Substitutions in a nanobody modelled against a DUF2007 domain protein

The starting design was a 125-residue nanobody that sat across a strand and a helix of its target, a DUF2007 domain-containing protein from Bacteroidota.

Target: MKDWTIVYKASISSRAEIVKGVLKDRDIEAVIVNKKDSTVHISHGQIEVLVPNDHLLKAIKIVKDDITFE

Starting nanobody: QVQLVESGGGSVQAGGSLRLSCAASGQSFRIDLYGWFRQAPGKEREGVAALTTDLGSAYYADSVKGRFTVSLDNAKNTVYLQMNSLKPEDTALYYCAALRFGGNDDDDHNSHDYWGQGTQVTVSA

Predicted structure:
């Protein structure tokens, strides 16, 4: 059974989708979990991109090297 | 800003051990994930180990499993890489990385990453 780890958080879904797409282009499965639907504290919300732990190290490098927002 | 300072690099013969340290300093901050990366001359930078700060889960590249151990001292905000049974192929510049995921307190709510300048590890045959 795979465990999953967050590699990116965003307040904007389009950024999370870009990150997921870049990871997928490099053969890394990624999922988006929208914490905005959690209602405990809603002031900003968070959208999380998770990858399987088997690919965690590669995913971190990709997020750093291949994805730039300002 | 978060500043990462690596130490513990040096030269050692094959079969030896080294312990790298990465001290995170600066203003008050939260780090969600630490990583160790390395780059040998003429090669791409590769991931070596990662450690989550919430559960303390550690992950390793296949080439170092069983030989390297990553750990965290929360009181000192210092992550360590214990390297045992070193081989010449482990020769590289080793970088510490830290990811701070965007939270409710950040203006842009996006992830930020921080990298050290690296510490050299040289393993002679």
């Amino acid at each position: 059974m795979k465990d999953w780890t967050i590699v990116y958080k965003a307040s904007i879904s389009s950024r999370a989708e870009i990150v997921k797409g870049v990871l997928k282009d490099r053969d890394i499965e990624a999922v988006i979990v929208n914490k905005k639907d959690s209602t405990v504290h809603i002031s900003h919300g968070q959208i999380e991109v998770l990858v399987p732990n088997d690919h965690l190290l590669k995913a971190i490098k990709i997020v750093k090297d291949d994805i730039t927002f300002e | 800003q978060v500043q990462l300072v690596e130490s513990g690099g040096g030269s050692v013969q094959a079969g030896g051990s080294l312990r790298l340290s990465c001290a995170a300093s600066g203003q008050s901050f939260r780090i969600d994930l630490y990583g160790w990366f390395r780059q040998a001359p003429g090669k791409e930078r590769e991931g070596v180990a990662a450690l989550t700060t919430d559960l303390g889960s550690a992950y390793y590249a296949d080439s170092v499993k069983g030989r390297f151990t990553v750990s965290l001292d929360n009181a000192k905000n210092t992550v360590y890489l214990q390297m045992n049974s070193l081989k010449p192929e482990d020769t590289a510049l080793y970088y510490c990385a830290a990811l701070r995921f965007g939270g409710n307190d950040d203006d842009d709510h996006n992830s930020h990453d921080y990298w050290g300048q690296g510490t050299q590890v040289t393993v002679s045959a």

Residues are numbered sequentially along each chain, without an antibody numbering scheme. All structures and binding outcomes described here were computed, and none was measured.

On the target's helix, Ile60 was covered by the nanobody's Leu33 (CDR1), Phe37 (framework) and Leu99 (CDR3), with Phe37 also reaching Lys61. Further along, target Lys64 lay against framework Trp115 and formed a salt bridge with CDR3 Asp113. Tyr59 of CDR2 hydrogen-bonded to target Asn53 and leaned on Leu56, while Phe101 of CDR3 rested on the strand at Ile6, Val7 and Lys9. Each new design was made from, and compared with, the best one so far, called the reference.

1. The substitution p.Asp113Gln in CDR3 was predicted to be beneficial. Glutamine gave up the salt bridge to target Lys64 but stayed against that side chain and added a hydrogen bond to the backbone of Ile60. Nanobody Phe37 also gained contact with target Leu57. A longer side chain able to donate a hydrogen bond may suit this helix better than an exposed ion pair. This design became the reference.

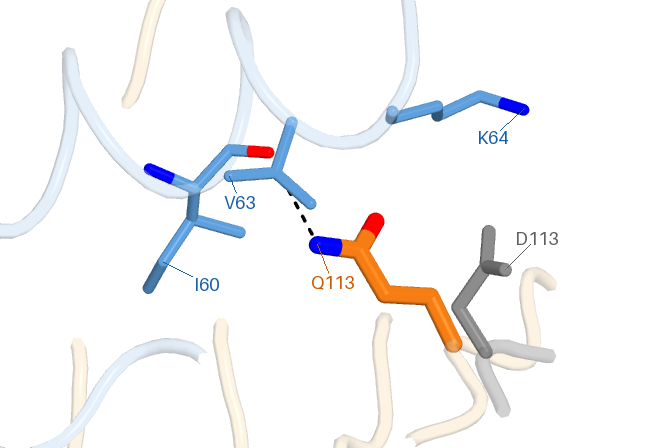
The p.Asp113Gln site beside target Ile60, Val63 and Lys64, with the old side chain in gray, the new one in orange and target residues in blue. In every panel, a dashed line is a polar contact in that particular model; the description keeps to bonds found in a majority of the models.

2. Combining p.Gly103Ser and p.Asn110Asp, both in CDR3, was predicted to be neutral. Asp110 turned a hydrogen bond with target Arg15 into a salt bridge, bonded to Tyr8 and the Ser11 backbone, and lay against Ala10. Ser103 lost the glycine's faint contact with target His44 and Gln46. The richer network brought no net gain, possibly because the serine offset it, and the reference stayed.

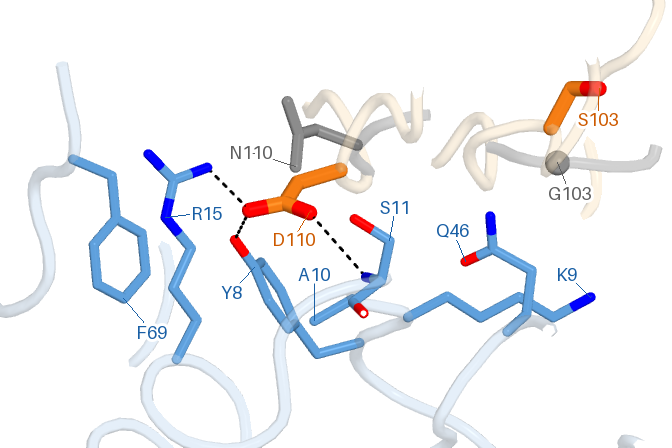
The p.Asn110Asp and p.Gly103Ser sites with target Tyr8, Ser11, Arg15 and Gln46.

3. On its own, p.Phe101Glu was predicted to be strongly deleterious. In the reference, the ring had covered the target strand from Ile6 to Lys9, whereas the variant could not be placed reliably. A carboxylate was probably a poor substitute over these largely nonpolar side chains, even with Lys9 nearby.

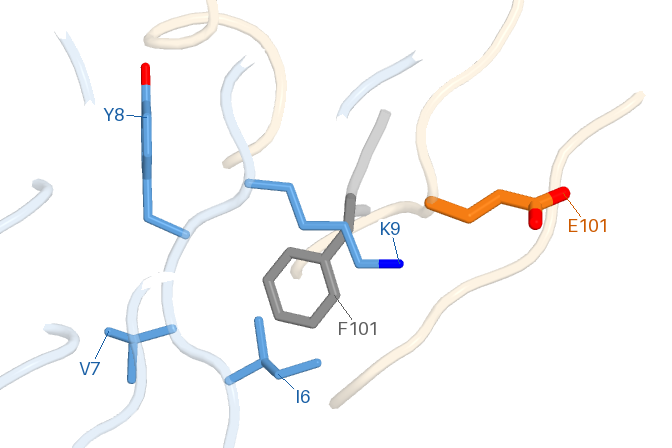
The p.Phe101Glu variant superposed on the reference pose, beside target Ile6 to Lys9.

4. The prediction for p.Phe101Tyr with p.Asp106Phe was deleterious. Phe101 had lain along the strand, and Asp106, also in CDR3, had only grazed target His44. No dependable binding mode emerged, so neither the added hydroxyl nor the exchange of a loop charge for an aromatic ring could be singled out.

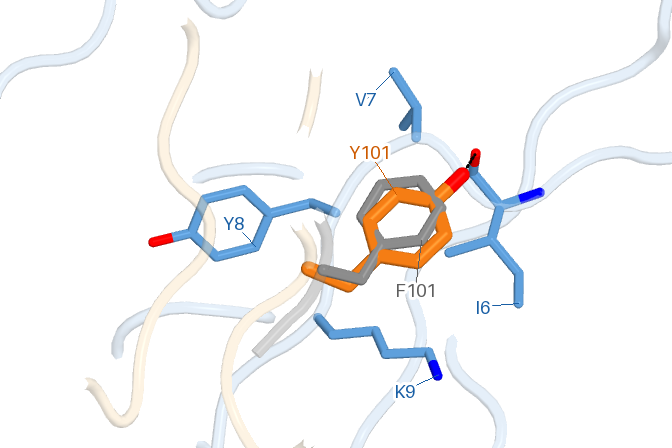
The p.Phe101Tyr site with target Ile6, Val7, Tyr8 and Lys9.

5. Together, p.Gly103Ser and p.Gln113Thr were predicted to be deleterious. The model no longer settled on a clear pose. Threonine may have been too short to reproduce the glutamine's bond to the target Ile60 backbone and its contact with Lys64, although the loss of glycine could also have contributed.

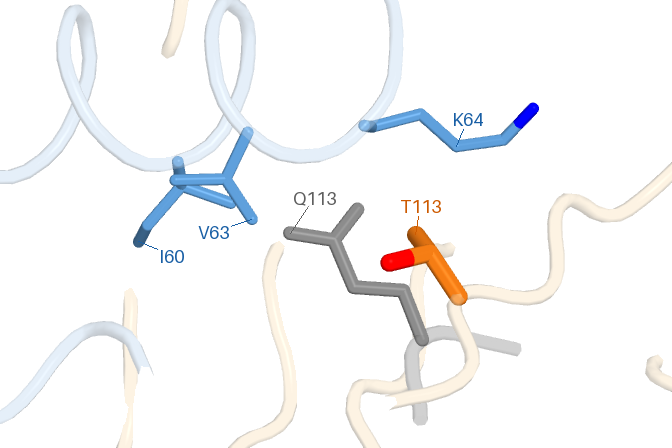
The p.Gln113Thr site with target Ile60, Val63 and Lys64.

6. Pairing p.Gly103Ser with p.Ser111Gly was predicted to be highly deleterious. Ser111 of CDR3 had lain against target Tyr8 and hydrogen-bonded to the Lys9 backbone, and the variant's placement was uncertain. Glycine removes the hydroxyl and loosens the chain, which could have released this hold on the strand. Since Ser103 was tolerated in design 2, position 111 was the likelier cause, though it was not isolated.

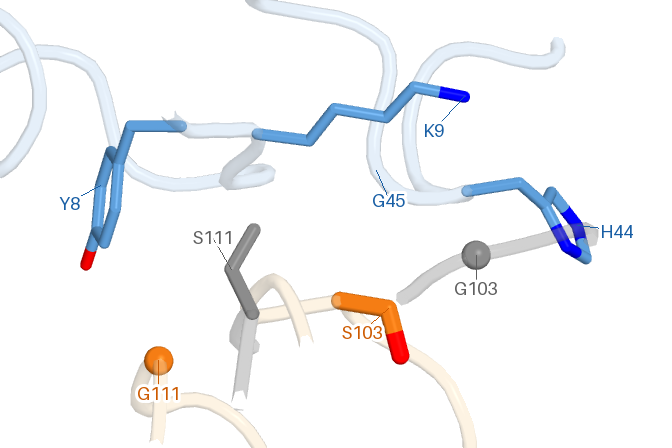
The p.Ser111Gly and p.Gly103Ser sites with target Tyr8, Lys9, His44 and Gly45.

7. A strongly deleterious effect was predicted for p.Leu33Trp in CDR1. Leucine had fitted against Leu56 and Ile60 of the target helix, and tryptophan yielded no credible complex. Both residues are hydrophobic, so the likely difficulty was the size and rigidity of the indole.

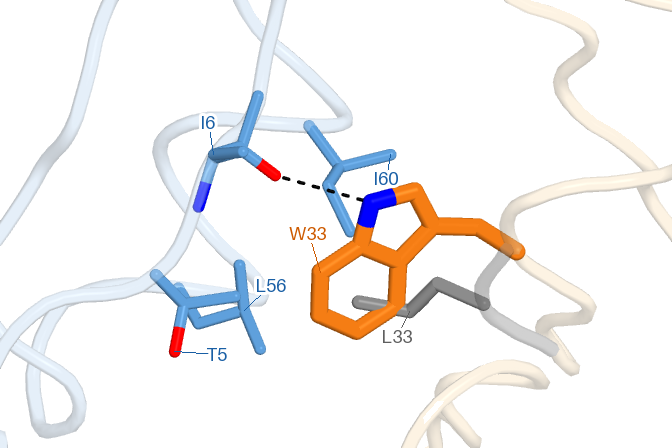
The p.Leu33Trp site with target Thr5, Ile6, Leu56 and Ile60.

8. With p.Leu33Met and p.Phe101Tyr, the predicted effect was neutral. Methionine kept contact with target Leu56 but lost Ile60. Tyrosine stayed over Ile6, Val7 and Lys9, lost Tyr8, and hydrogen-bonded to the Ile6 backbone. Tyrosine could therefore be accommodated, which cast suspicion on Phe106 in design 4. Neither substitution was kept.

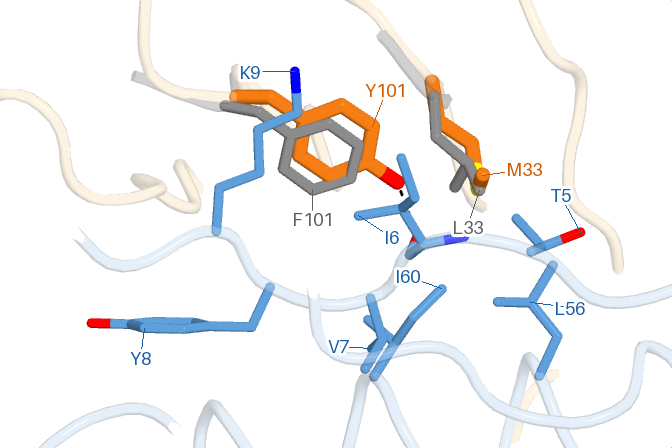
The p.Phe101Tyr and p.Leu33Met sites with target Thr5 to Lys9, Leu56 and Ile60.

9. The single substitution p.Phe101Val was predicted to be deleterious. The phenylalanine's broad contact with the strand gave way to a poorly defined complex. Valine preserved the nonpolar character but may have lacked the reach to cover target Ile6 and Lys9.

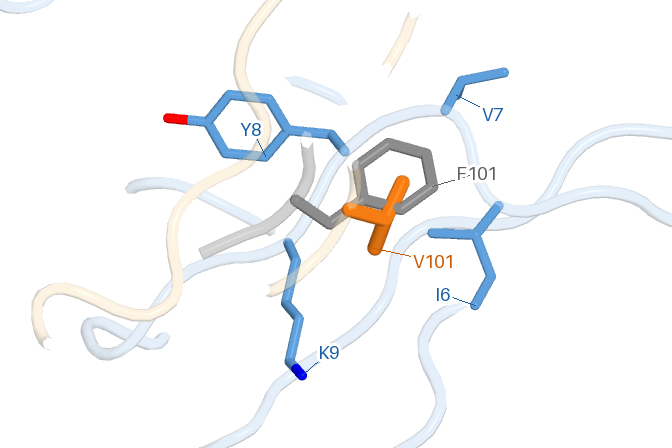
The p.Phe101Val site with target Ile6 to Lys9.

10. The pair p.Leu33Ile and p.Asn110Asp was predicted to be beneficial. Asp110 again formed a salt bridge with target Arg15, where asparagine had offered a hydrogen bond, and it bonded to both the side chain and backbone of Ser11. Ile33 traded firm contact with Leu56 and Ile60 for a light touch on these and on Thr5 and Ile6. Charge complementarity was a plausible source of the gain, but neither substitution was tested alone. Both entered the reference.

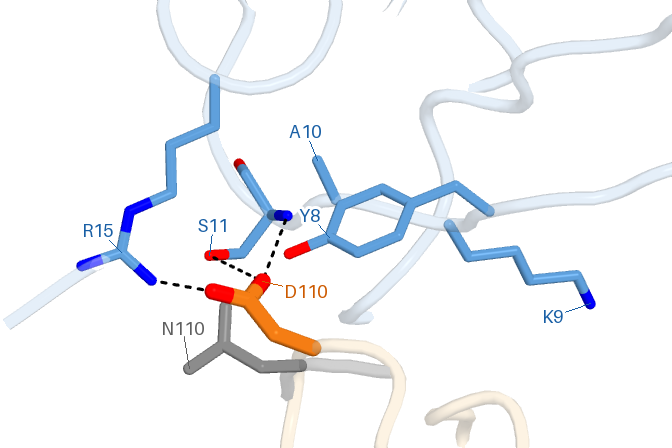
The p.Asn110Asp site with target Tyr8 to Ser11 and Arg15.

11. Introducing p.His109Arg and p.Gln113Trp into CDR3 was predicted to be deleterious. Arg109 rested against target Ser11, which histidine had only brushed along with Ala10 and His44. Trp113 lay on Ile60 and Lys64 but lacked the backbone hydrogen bond. Nanobody Phe37 gained target Lys61, while Leu99 lost Ile60. The added bulk may have disturbed the fit on the helix, and a positive charge may have been unwelcome near target Lys9 and Arg15.

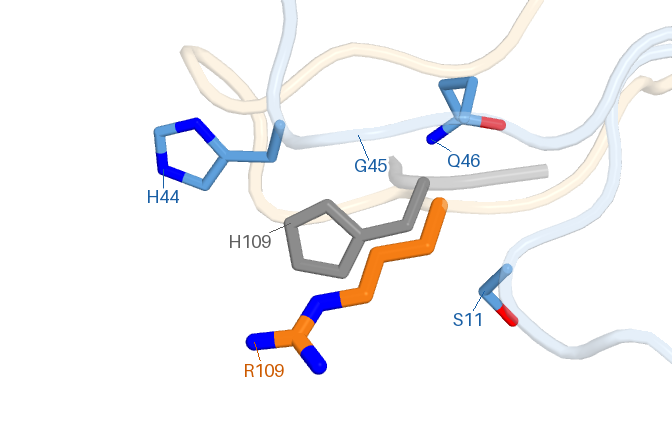
The p.His109Arg site with target Ser11, His44, Gly45 and Gln46.

12. By itself, p.His109Gly was predicted to be neutral. Histidine's marginal contacts with target Ala10, Ser11 and His44 were replaced by equally marginal ones with Lys9 to Ser11 and Gly45. The imidazole apparently contributed little, and the reference was unchanged.

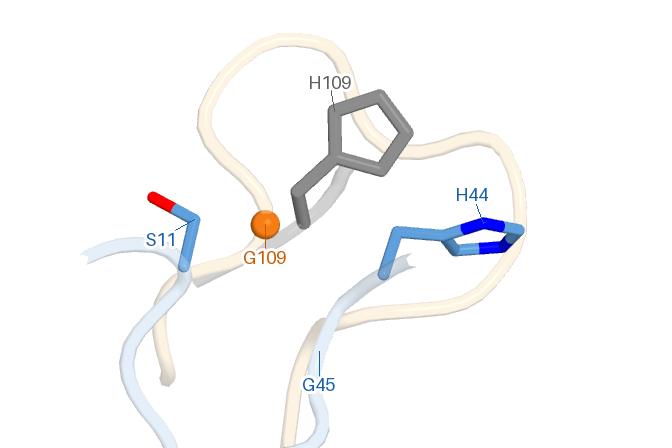
The p.His109Gly site with target Ser11, His44 and Gly45.

13. The combination of p.Asp107Pro and p.His109Gly was predicted to be beneficial. Position 107 in CDR3 made no lasting target contact as either residue, but the backbone of Gly109 now hydrogen-bonded to target Gln46. Because the glycine alone had been neutral, the gain pointed to proline or to the pairing. Proline may have restrained the loop in a shape that presented this backbone group. Both were carried forward.

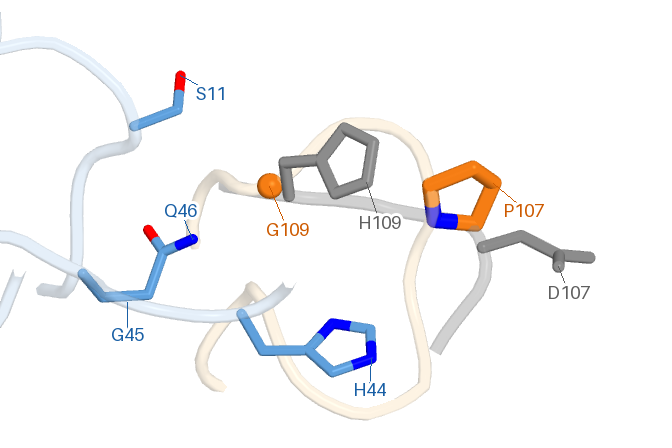
The p.His109Gly and p.Asp107Pro sites with target Ser11 and His44 to Gln46.

14. For p.Ala50Gln in CDR2 with p.Gly103Ser, the predicted effect was deleterious. Alanine had just reached target Leu56 and Leu57, whereas glutamine pressed against both and hydrogen-bonded to the side chain and backbone of Asn53. Nanobody Tyr59, however, lost its contacts with Asn53 and Leu56 and shifted to Asp54, and Ser103 lost a faint contact with target Gln46. Glutamine seemed to gain its contacts by crowding the existing interface.

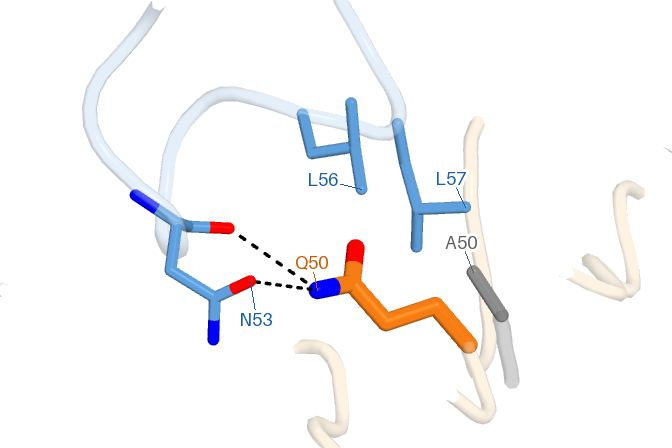
The p.Ala50Gln site with target Asn53, Leu56 and Leu57.

15. The substitutions p.Tyr59Glu and p.Gly102Ala were jointly predicted to be neutral. Glutamate stayed against target Asn53 but lost the tyrosine's hydrogen bond and its contact with Leu56. Ala102 in CDR3 skimmed target Lys9 and Gln46, as glycine had. The contacts did not explain why these losses cost nothing, and the reference was retained.

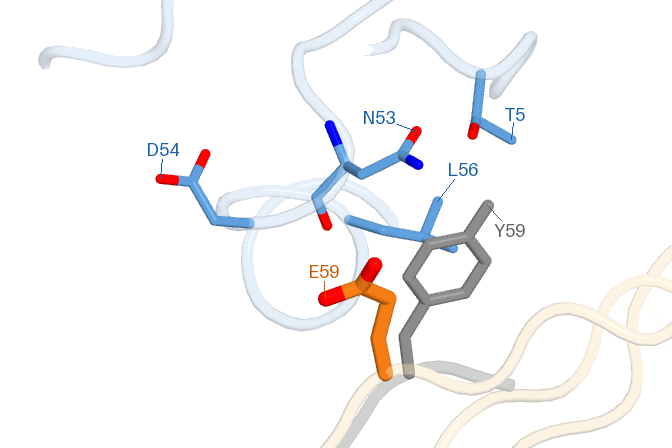
The p.Tyr59Glu site with target Thr5, Asn53, Asp54 and Leu56.

16. Changing adjacent CDR3 residues, with p.Arg100Val and p.Phe101Ile, was predicted to be beneficial. Neither residue at position 100 held a steady target contact. Ile101 kept target Ile6 and Lys9 but released Val7 and Tyr8, while nanobody Ala50 closed onto Leu57 and Ser111 onto Lys9. Isoleucine, longer than the valine of design 9, may have retained enough reach while letting the surfaces settle closer. Val100 could equally have helped by shaping the loop or removing a charge. Both joined the reference.

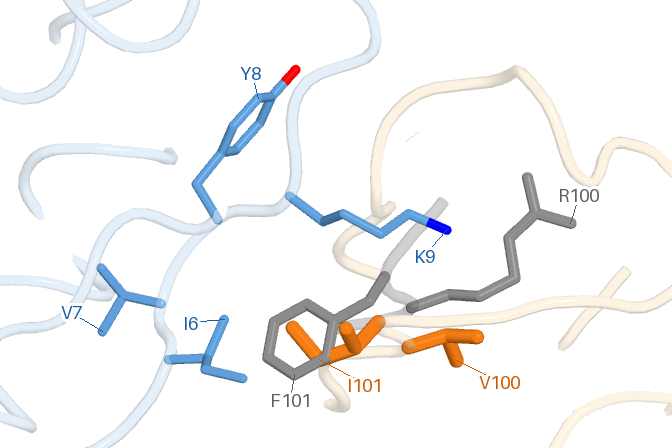
The p.Phe101Ile and p.Arg100Val sites with target Ile6 to Lys9.

17. In CDR2, p.Ser57Arg was predicted to be neutral. Serine had made no persistent contact, and arginine reached out to form a salt bridge with target Asp3. Such a peripheral ion pair may barely repay the cost of desolvating and ordering a long side chain. It was not adopted.

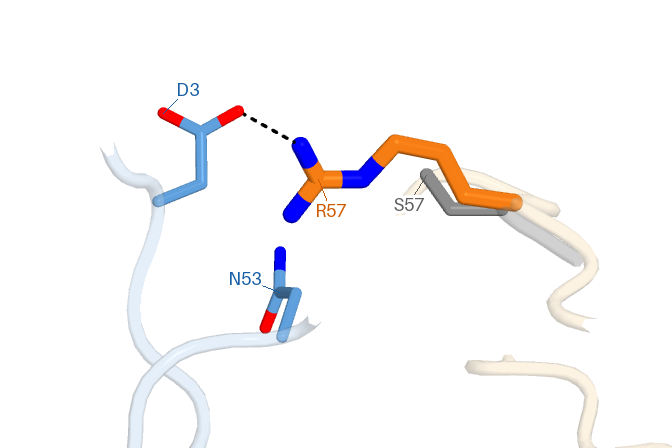
The p.Ser57Arg site with target Asp3 and Asn53.

18. The CDR3 pair p.Leu99Phe and p.Ser111Tyr was predicted to be severely deleterious. Leu99 had by then come to rest on target Val7, and Ser111 sat against Lys9, hydrogen-bonded to its backbone, including a main-chain pairing. No trustworthy arrangement was found for the variant. Either aromatic ring could have pushed the loop off the strand.

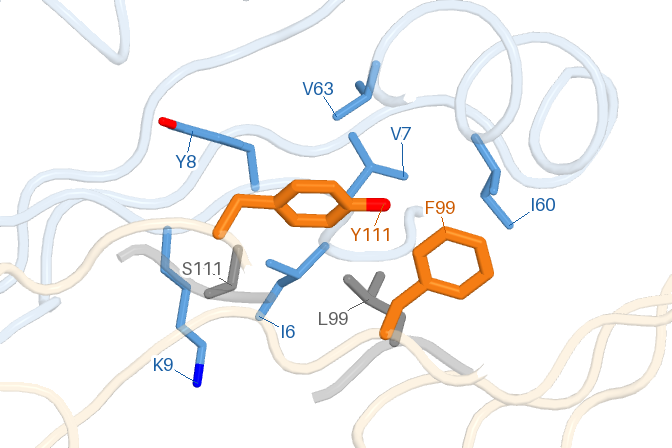
The p.Ser111Tyr and p.Leu99Phe sites with target Ile6 to Lys9, Ile60 and Val63.

19. Alone, p.Ala50Gln was predicted to be strongly deleterious. The alanine methyl had been in direct contact with target Leu57, and with glutamine the complex could not be modelled with confidence. Consistent with design 14, this suggested little room for a long polar side chain against the helix leucines.

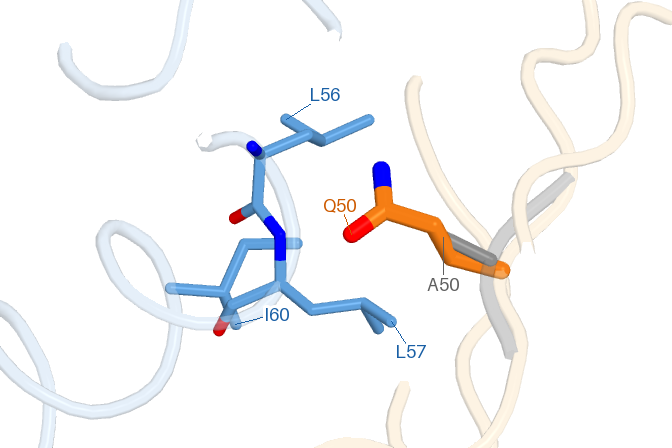
The p.Ala50Gln variant superposed on the reference pose, beside target Leu56, Leu57 and Ile60.

The best design overall was design 16, carrying p.Leu33Ile, p.Arg100Val, p.Phe101Ile, p.Asp107Pro, p.His109Gly, p.Asn110Asp and p.Asp113Gln. It was predicted to be far better than the start, although confidence in its interface was only moderate.

Final nanobody: QVQLVESGGGSVQAGGSLRLSCAASGQSFRIDIYGWFRQAPGKEREGVAALTTDLGSAYYADSVKGRFTVSLDNAKNTVYLQMNSLKPEDTALYYCAALVIGGNDDPDGDSHQYWGQGTQVTVSA

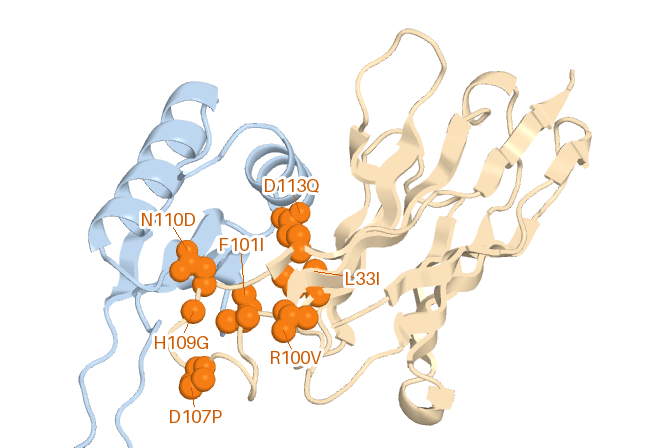
The final complex, with the target in pale blue, the nanobody in pale orange and side chains that differ from the start as orange spheres.

Along the target's strand, the predictions favored close-fitting aliphatic residues beside a precise polar attachment. Nanobody Ile33 met Thr5, Leu99 met Val7, and Ile101 covered Ile6 and Lys9. Position 101 appeared to need a mostly nonpolar side chain larger than valine. Ser111 held the Lys9 backbone, and both designs that replaced it fared much worse, though each carried another substitution. The acidic Asp110 linked target Tyr8, Ser11 and Arg15, while Asp108 bonded to His44, in a loop that did best with Pro107 and Gly109 together.

On the helix, the models favored a small residue at nanobody position 50 against Leu57, and a glutamine at 113 to reach the Ile60 backbone. The aromatic Phe37 covered target Leu57, Ile60 and Lys61, and Trp115 covered Lys64, though neither was varied. Tyr59 engaged target Asn53 and Leu56 but appeared replaceable.

The predictions argued most directly against tryptophan at nanobody position 33, glutamine at 50, and glutamate or valine at 101. With less certainty, they disfavored new aromatic bulk at 99, 106, 111 and 113. Extra contacts and salt bridges did not reliably help, and the modelled target favored side chains sized to let the nanobody lie close against strand and helix at once.